A nanobody against a mycobacterial DUF4352 protein

An acidic protein surface is costly to cover. Its carboxylates are well solvated, and a binder that displaces their water must offer hydrogen bonds or positive charge in return, while also fitting the nonpolar side chains scattered among them. This is the problem posed by a site of strands and loops on a DUF4352 domain-containing protein from Mycobacteriaceae. All structures and binding effects described here come from prediction, not from laboratory experiment.

Target sequence: MRDGKFEFQVLGVERSATKPGIFSPDQAKGEFFIVKLRVTNIGDEARTFFASNQKLMIDGNKYEASNSLGDDSFMEEINPGLGIEAEAVFDIPPGAVPDELVCHDSAFSGGAHLAL

Starting nanobody: EVQLVESGGGLVQPGGSLRLSCVGSGRIISTSSMGWYRQAPGQEPEFLARIPRTGATIYADSVKGRFTISRDLAKSTVYLQMDYLKPEDTAVYYCNAYLWRKFESAWGQGTQVTVSS

Backbone model:
């Protein structure tokens, strides 16, 4: 059954003090928490994945992805039945333990809640 | 060892075209998200285009419709076709590979493009 949504799967998580930047790495204010994802278009038309739509929840606090234009996974159009490997990068307090990732596929969705 | 080498820059008249090449060592071209950036003297670097491992190409608004990124896996090469060049396109052009598995980037040394009459 199709509802025009993305399907999200967490492939893994990583932490880093830096992320790839222009010519040199960018430093986190706290630490980068990287969520590796598989995003599949289970709908019947092309849809665009935006990293900035993904939210990380830590103890009731919401963190938005810090991916920028030009970064891998910032924005990617996905044709029906196809998927991508993507990443969402969050700048969080060092040592914080995220609870879940809330993934969005459109303005009308309540989000997919993925335990971390 | 990861290496990216750009070539194809040069002097061209306004309205002209150039094709830049970026040759990658090993399997970097097939396993990485590849991008092009430029930096003019005294300016911040500017993102131009990205061809992901999967999915559609991405262009900055400043070059959409004039520049085309592509790759040829058999030649281990990424291209930037630049059409309708303007003096504002004068810069050093850099190839970038995003190494998804390592969470790192690799950069070429750049190739100069000069658009002047």
């Amino acid at each position: 059954m199709r509802d025009g949504k993305f399907e999200f799967q967490v492939l893994g998580v990583e932490r880093s003090a830096t992320k790839p930047g222009i010519f040199s790495p960018d430093q986190a204010k706290g630490e980068f928490f990287i969520v590796k994802l598989r995003v599949t278009n289970i709908g019947d038309e092309a849809r665009t994945f935006f990293a900035s739509n993904q939210k990380l929840m830590i103890d009731g606090n919401k963190y938005e992805a810090s991916n920028s234009l030009g970064d891998d996974s910032f924005m990617e159009e996905i044709n029906p039945g196809l998927g991508i490997e993507a990443e969402a990068v969050f700048d969080i307090p060092p040592g914080a333990v995220p609870d879940e990732l809330v993934c969005h596929d459109s303005a009308f969705s309540g989000g997919a809640h993925l335990a971390l | 060892e990861v290496q990216l080498v750009e070539s194809g820059g040069g002097l061209v008249q306004p309205g002209g075209s150039l094709r830049l090449s970026c040759v990658g060592s090993g399997r970097i071209i097939s396993t990485s998200s590849m991008g092009w950036y430029r930096q003019a003297p005294g300016q911040e670097p500017e993102f131009l285009a990205r061809i992901p491992r999967t999915g559609a190409t991405i262009y900055a608004d400043s070059v959409k419709g004039r520049f085309t990124i592509s790759r040829d896996l058999a030649k281990s090469t990424v291209y930037l076709q630049m059409d309708y060049l303007k003096p504002e396109d004068t810069a050093v052009y850099y190839c970038n590979a995003y190494l998804w598995r390592k969470f790192e980037s690799a950069w070429g040394q750049g190739t100069q493009v000069t658009v002047s009459s």

Residues are numbered sequentially along each chain, not by an antibody scheme. At the start, framework residues Y37, P45, Y94 and W107 cover the target's I22 and F23. CDR2 faces target M75, E76 and E85, while CDR3 reaches from target P20 across E87. All substitutions are in the nanobody. Each mutant is built from and compared with the reference, the best design so far.

The first mutant combines T54Y in CDR2 with W100F and K102R in CDR3. T54 hydrogen-bonds to target E76. W100 lies against target K36 and E85 and hydrogen-bonds to K36 and E87, while K102 has no lasting contact. The predicted effect on binding is favorable, and this becomes the reference. Y54 now rests on target I84, F100 spreads over K36, D72, E85, A86 and E87, and R102 remains unengaged. Broader packing may outweigh the lost hydrogen bonds, though no single substitution can be credited.

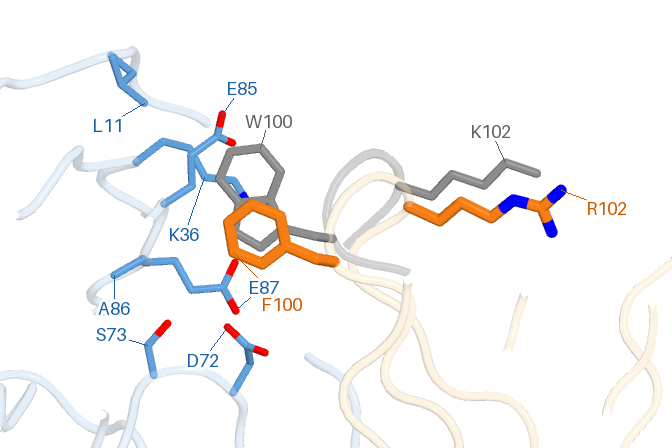
W100F and K102R near target K36, D72, E85 and E87, with old side chains in gray, new ones in orange and target residues in blue. The close-ups each come from a single predicted structure, whose polar contacts are dashed; the discussion ignores those that don't recur across predictions.

Next come R50Q, P52Y and A56S, all in CDR2. R50 hydrogen-bonds to the backbone of target G70, while P52 and A56 only graze E76 and E77, respectively. The computed verdict is strongly detrimental. No reliable binding arrangement emerges, so there are no contacts to explain the loss.

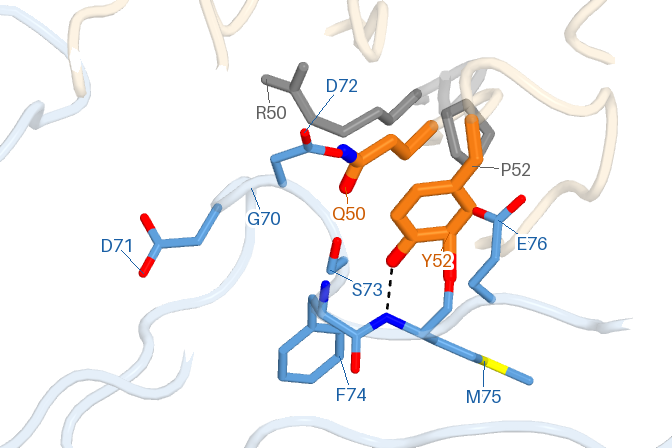
P52Y and R50Q beside the target segment from G70 to E76.

Another mutant carries R53P, Y54A, Y98H and F100P. R53 forms a salt bridge with target D72 and a hydrogen bond to the E85 backbone. Y54 covers target I84, Y98 packs against P20, D71, D72 and E87 and hydrogen-bonds to E87, and F100 spans the neighboring strand. Calculations indicate that the set strongly disfavors complex formation. The nanobody cannot be placed with confidence, plausibly because a charge and much aromatic surface disappear while prolines constrain both loops.

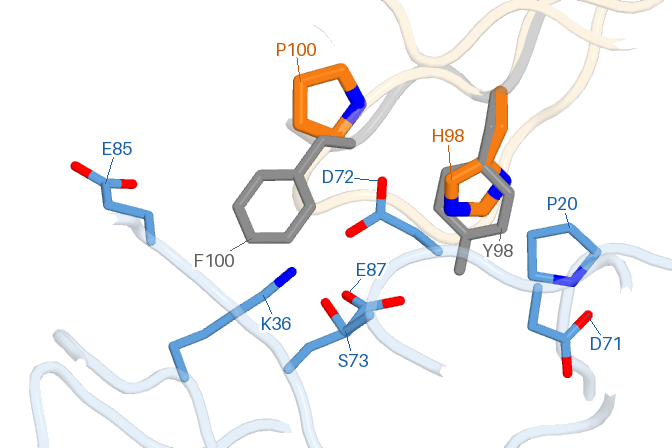
Y98H and F100P, overlaid on the reference pose, near target P20, D72, E85 and E87.

R50Q and A56S are then paired with I58Y. Besides the bond from R50 to target G70 and the light touch of A56 on E77, this alters I58, which sits against target M75. The prediction is a large loss. The complex is too uncertain to reveal a cause.

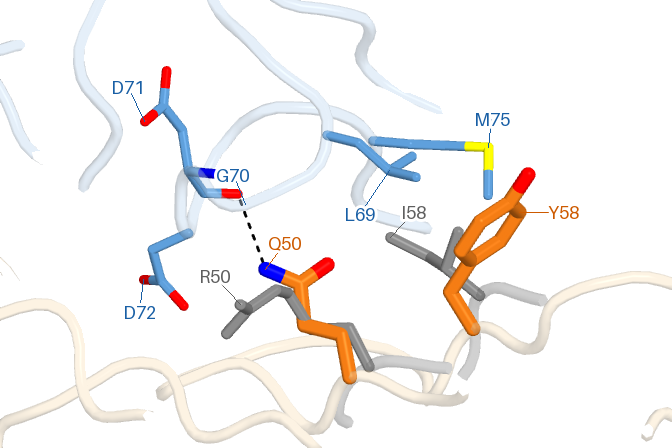
R50Q and I58Y near target L69, G70 and M75.

The following mutant contains R53E, I58M, Y98E and S105I. R53 and Y98 both engage target D72, I58 meets M75, and S105 brushes P20. This variant is expected to be far less able to bind, and it has no dependable pose. Repulsion is a reasonable inference, since the new glutamates would face target D71, D72, E85 and E87.

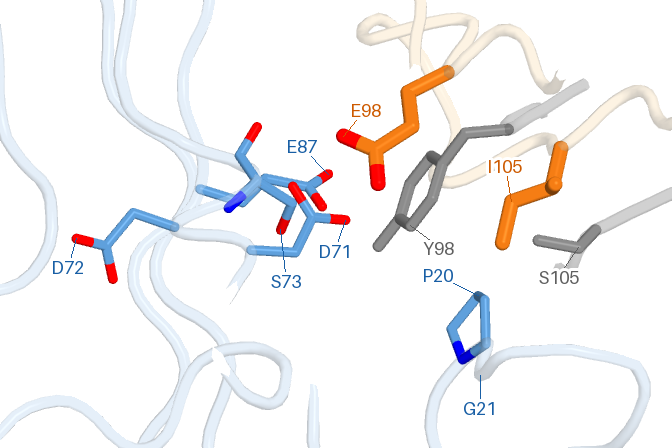
Y98E and S105I near target P20, D71, D72 and E87.

Y54I, G55T and F100V replace the rings on target I84 and the E85 to E87 strand, along with a glycine that skims E76 and E77. Against the reference, this mutant loses heavily on predicted affinity. Its placement is unresolved. Short, branched side chains may cover less than the rings do, and threonine may restrict the CDR2 turn.

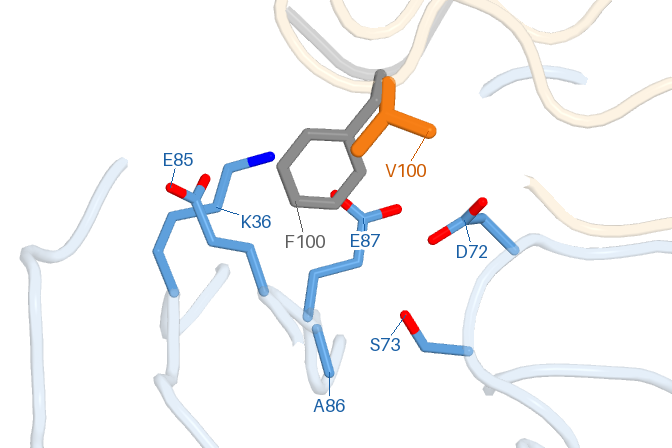
F100V, overlaid on the reference pose, near target K36, D72, E85 and E87.

In the next mutant, Y54W and I58V accompany R101P and F103L. Y54 and I58 contact target I84 and M75, R101 pairs with E85, and F103 lies across S16, K19, P20, I34, E87 and V89. The modelled effect is very unfavorable, with no trustworthy complex. Removing a salt bridge and shrinking a well-surrounded side chain could both contribute.

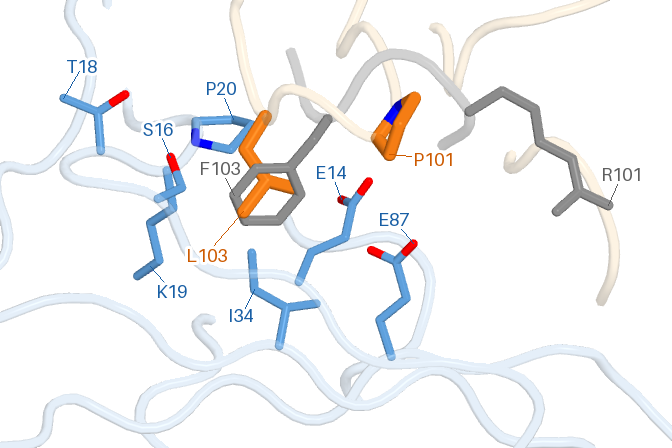
F103L and R101P near target K19, P20, I34 and E87.

F103L also appears with P52T, R53H and A56H. Here the broad contact of F103 and the bridge from R53 to target D72 are altered, as are the faint contacts of P52 and A56. The computed verdict is detrimental. T52 gains a hydrogen bond to target E76, H56 reaches M75, and Y54 bonds to the E85 backbone. However, H53 has no persistent partner, L103 retains only target P20 and I34, and F100 leaves K36. The gains apparently fail to repay the lost charge pairing and packing.

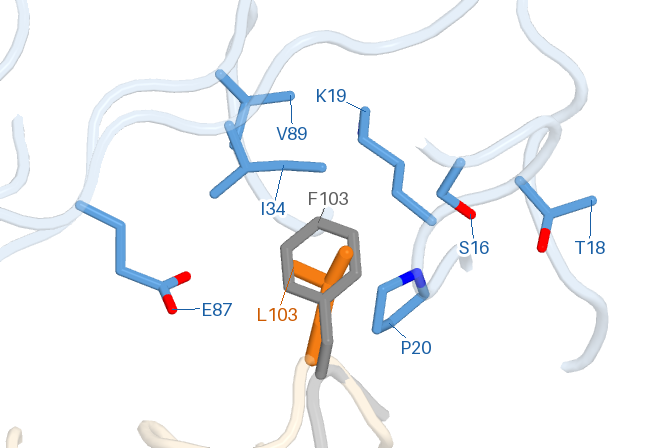
F103L among target S16, K19, P20, I34 and V89.

R53Y and F103W put large aromatics in place of the arginine at target D72 and the phenylalanine over I34 and V89. The calculations weigh heavily against complex formation and yield no credible pose. Tyrosine cannot form the salt bridge, and tryptophan may fit poorly, but these effects cannot be separated.

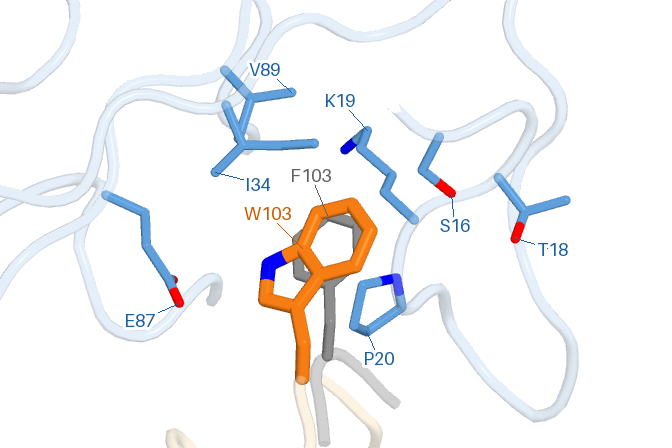
F103W among target K19, P20, I34, E87 and V89.

P52V, Y98V and F100L change the proline near target E76 and the rings that share D72 and E87. The predicted result is a steep loss, without a well-defined complex. Aliphatic replacements would offer less flat surface, and valine cannot supply the hydrogen bond from Y98 to target E87.

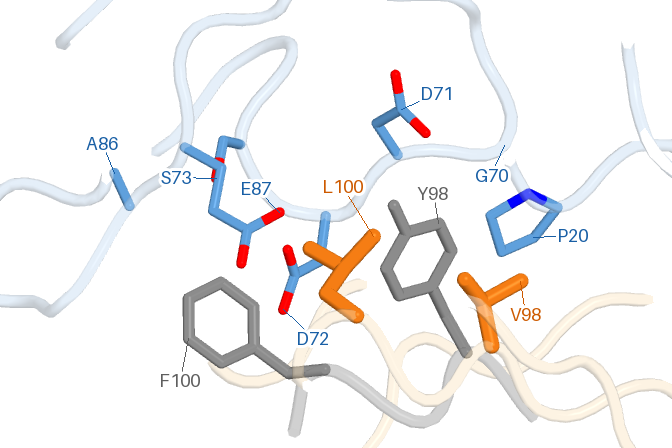
F100L and Y98V near target P20, D72, A86 and E87.

R50N and Y98H alter the side chains that hydrogen-bond to the target's G70 backbone and to E87. The variant is thought to be much less able to bind, and its position on the target is uncertain. Both replacements are polar but shorter, so they may not reach the same partners.

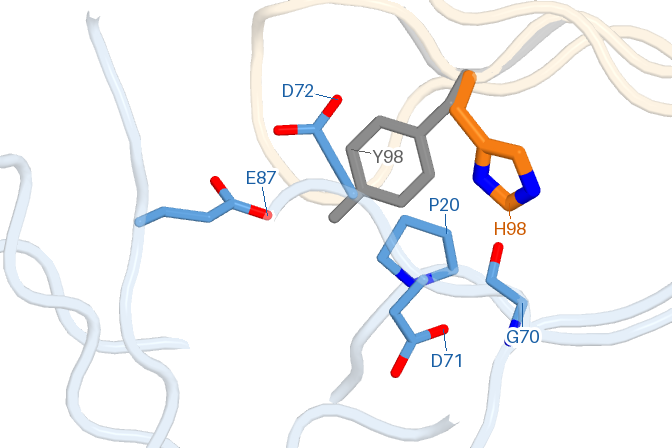
Y98H, overlaid on the reference pose, near target P20, D71, D72 and E87.

The next mutant combines R50Q, P52Y, A56S and I58Y. The original residues bond to target G70, graze E76 and E77, and pack against M75. It wins on predicted affinity by a wide margin and becomes the reference. Q50 rests on target G70. Y52 hydrogen-bonds to the L69 backbone and lies along F74, M75 and E76, while Y58 covers L69 and M75. S56 bonds to target E76 and the E77 backbone, and the backbones of R53 and Y54 also bond to E76.

The earlier mutants lacking only I58Y or only P52Y both fare far worse. With Q50 and S56 present, the predicted gain therefore needs both tyrosines, perhaps because together they seat CDR2 against the target. A substitution judged in one background can behave very differently in another.

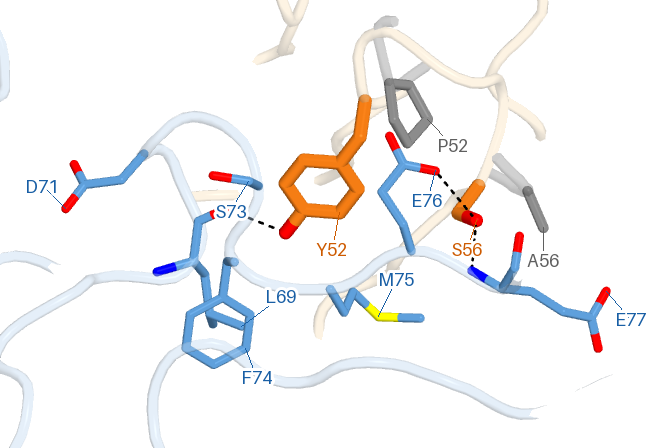
P52Y and A56S near target L69, F74, M75, E76 and E77.

T57E and Y98R are made in this new background. T57 lightly meets target M75, and Y98 lies against P20, D71 and D72 while bonding to E87. The predicted effect is strongly unfavorable, and no convincing pose remains. Arginine may be a poor substitute for the ring despite its complementary charge, or the added glutamate may be repelled by the acidic surface.

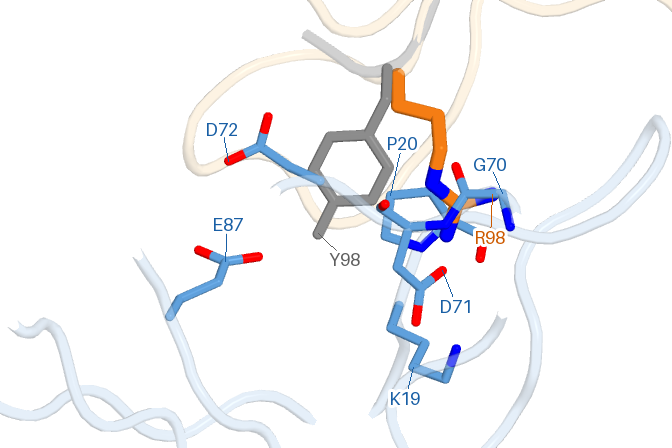
Y98R, overlaid on the reference pose, near target P20, D71, D72 and E87.

T57L and S105R change residues at the margins, with T57 just reaching target M75 and S105 just reaching P20 and G21. The computed verdict is beneficial, and both substitutions are carried forward. L57 remains marginal, whereas R105 packs along target P20 and G21, bonds to the G21 and G70 backbones, and forms a salt bridge with D71. Framework F47 gains contact with target G70, although S56 loses its backbone bond to E76 and F103 leaves S16. The contacts suggest that R105 is the main contributor, but it is not tested alone.

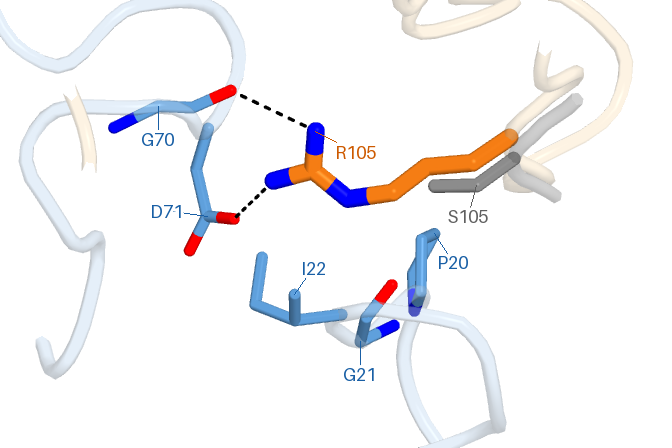
S105R near target P20, G21, G70 and D71.

Y52F and Y54I follow. Y52 bonds to the target's L69 backbone and packs along F74 to E76, while Y54 covers E76 and I84 and bonds to E76 and the E85 backbone. Calculations indicate that the pair greatly disfavors complex formation. F52 still touches target M75 and E76, and I54 touches E76 and I84, but neither keeps any hydrogen bonds. S56 also loses side-chain bonding and packing with target E76, and Y98 packs less well at E87. The tyrosine hydroxyls probably help align a network that nonpolar packing alone cannot maintain.

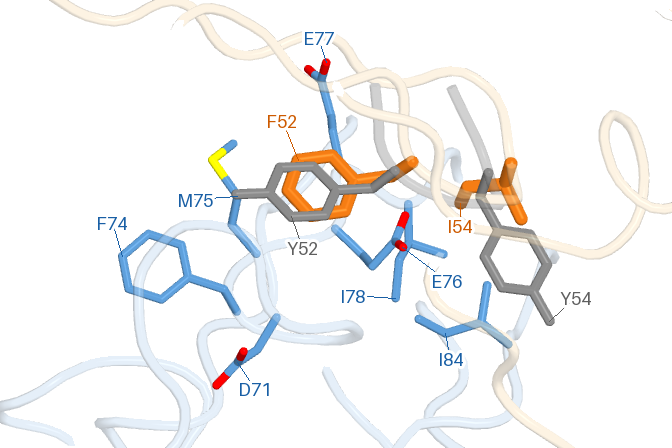
Y52F and Y54I near target F74, M75, E76 and I84.

Y54P, L57I, Y58F and R105H alter Y54 at target E76 and I84, L57 near M75, Y58 over L69 and M75, and R105 at D71. The prediction is a major loss, with no reliable placement. Proline lacks a backbone hydrogen to donate to target E76, and histidine is shorter than arginine and usually neutral, so either could be responsible.

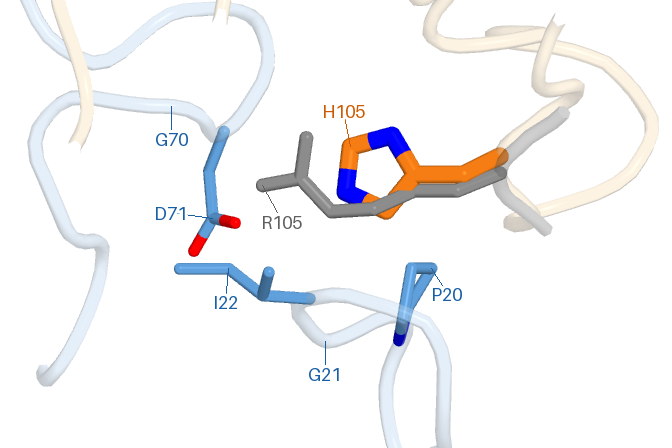
R105H near target P20, G21, G70 and D71.

Another mutant joins Y52F, Y54N, L57Y and F100P. These replace the tyrosines bonded to the target's L69 and E85 backbones, the leucine near M75, and the ring over D72 and E85 to E87. The nanobody is expected to be far less able to bind, and its orientation is undetermined. Disturbing CDR2 and CDR3 together is a plausible cause.

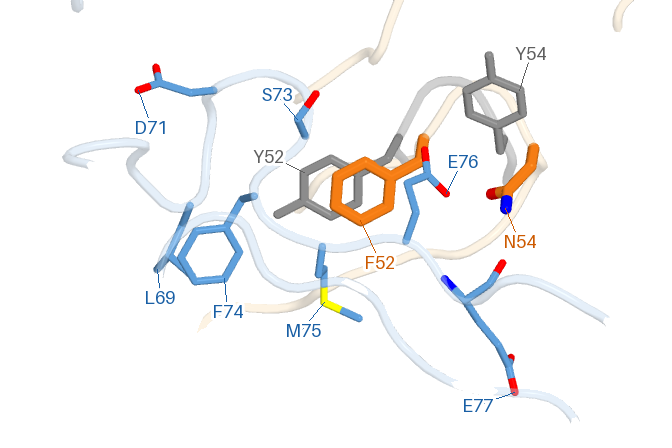
Y52F and Y54N, overlaid on the reference pose, near target L69, F74, M75 and E76.

Q50R, Y52F, Y54S and R105N change the glutamine on target G70, both tyrosines around E76, and the arginine paired with D71. Against the reference, the mutant falls far behind on predicted affinity and gives no dependable complex. Restoring R50 evidently does not make up for the other changes, which remove a hydroxyl, a ring and a salt bridge.

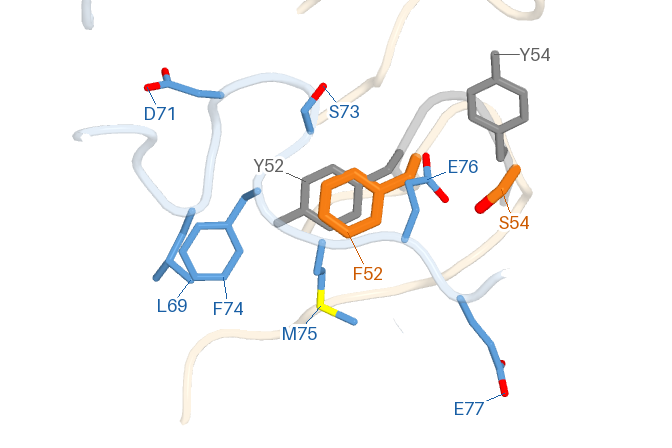
Y52F and Y54S, overlaid on the reference pose, near target L69, F74, M75 and E76.

The best design overall carries R50Q, P52Y, T54Y, A56S, T57L, I58Y, W100F, K102R and S105R. It is predicted to bind far better than the starting nanobody, with a confidently modelled interface.

Final nanobody: EVQLVESGGGLVQPGGSLRLSCVGSGRIISTSSMGWYRQAPGQEPEFLAQIYRYGSLYYADSVKGRFTISRDLAKSTVYLQMDYLKPEDTAVYYCNAYLFRRFERAWGQGTQVTVSS

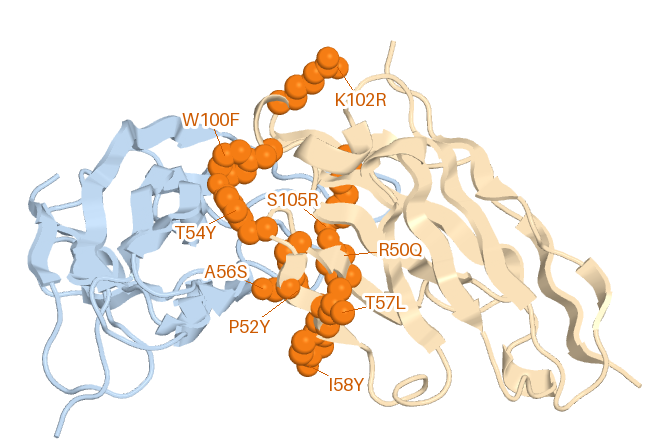
The final complex, with the target in pale blue, the nanobody in pale orange and side chains that differ from the start as orange spheres.

For this target, the predictions favor aromatic packing supported by well-placed polar groups. In CDR2 they favor tyrosines at 52 and 58 together over target L69 and M75, tyrosine at 54 against I84, and serine at 56 bonded to E76, with glutamine accommodated at 50. In CDR3 they favor Y98 bonded to target E87, F100 across the E85 to E87 strand, and F103 over P20, I34 and V89. Arginines at 53, 101 and 105 pair with target D72, E85 and D71, respectively. S33 in CDR1 also bonds to target D72, and the framework covers I22 and F23, though neither is varied here.

The predictions discourage new acidic residues, prolines in place of contacting loop residues, smaller replacements for the central rings, and joint loss of the hydroxyls at 52 and 54. Positive charge appears useful where it reaches a carboxylate without displacing a well-packed ring. Because every mutant carries several substitutions, these preferences are better supported as combinations than as rules for single positions.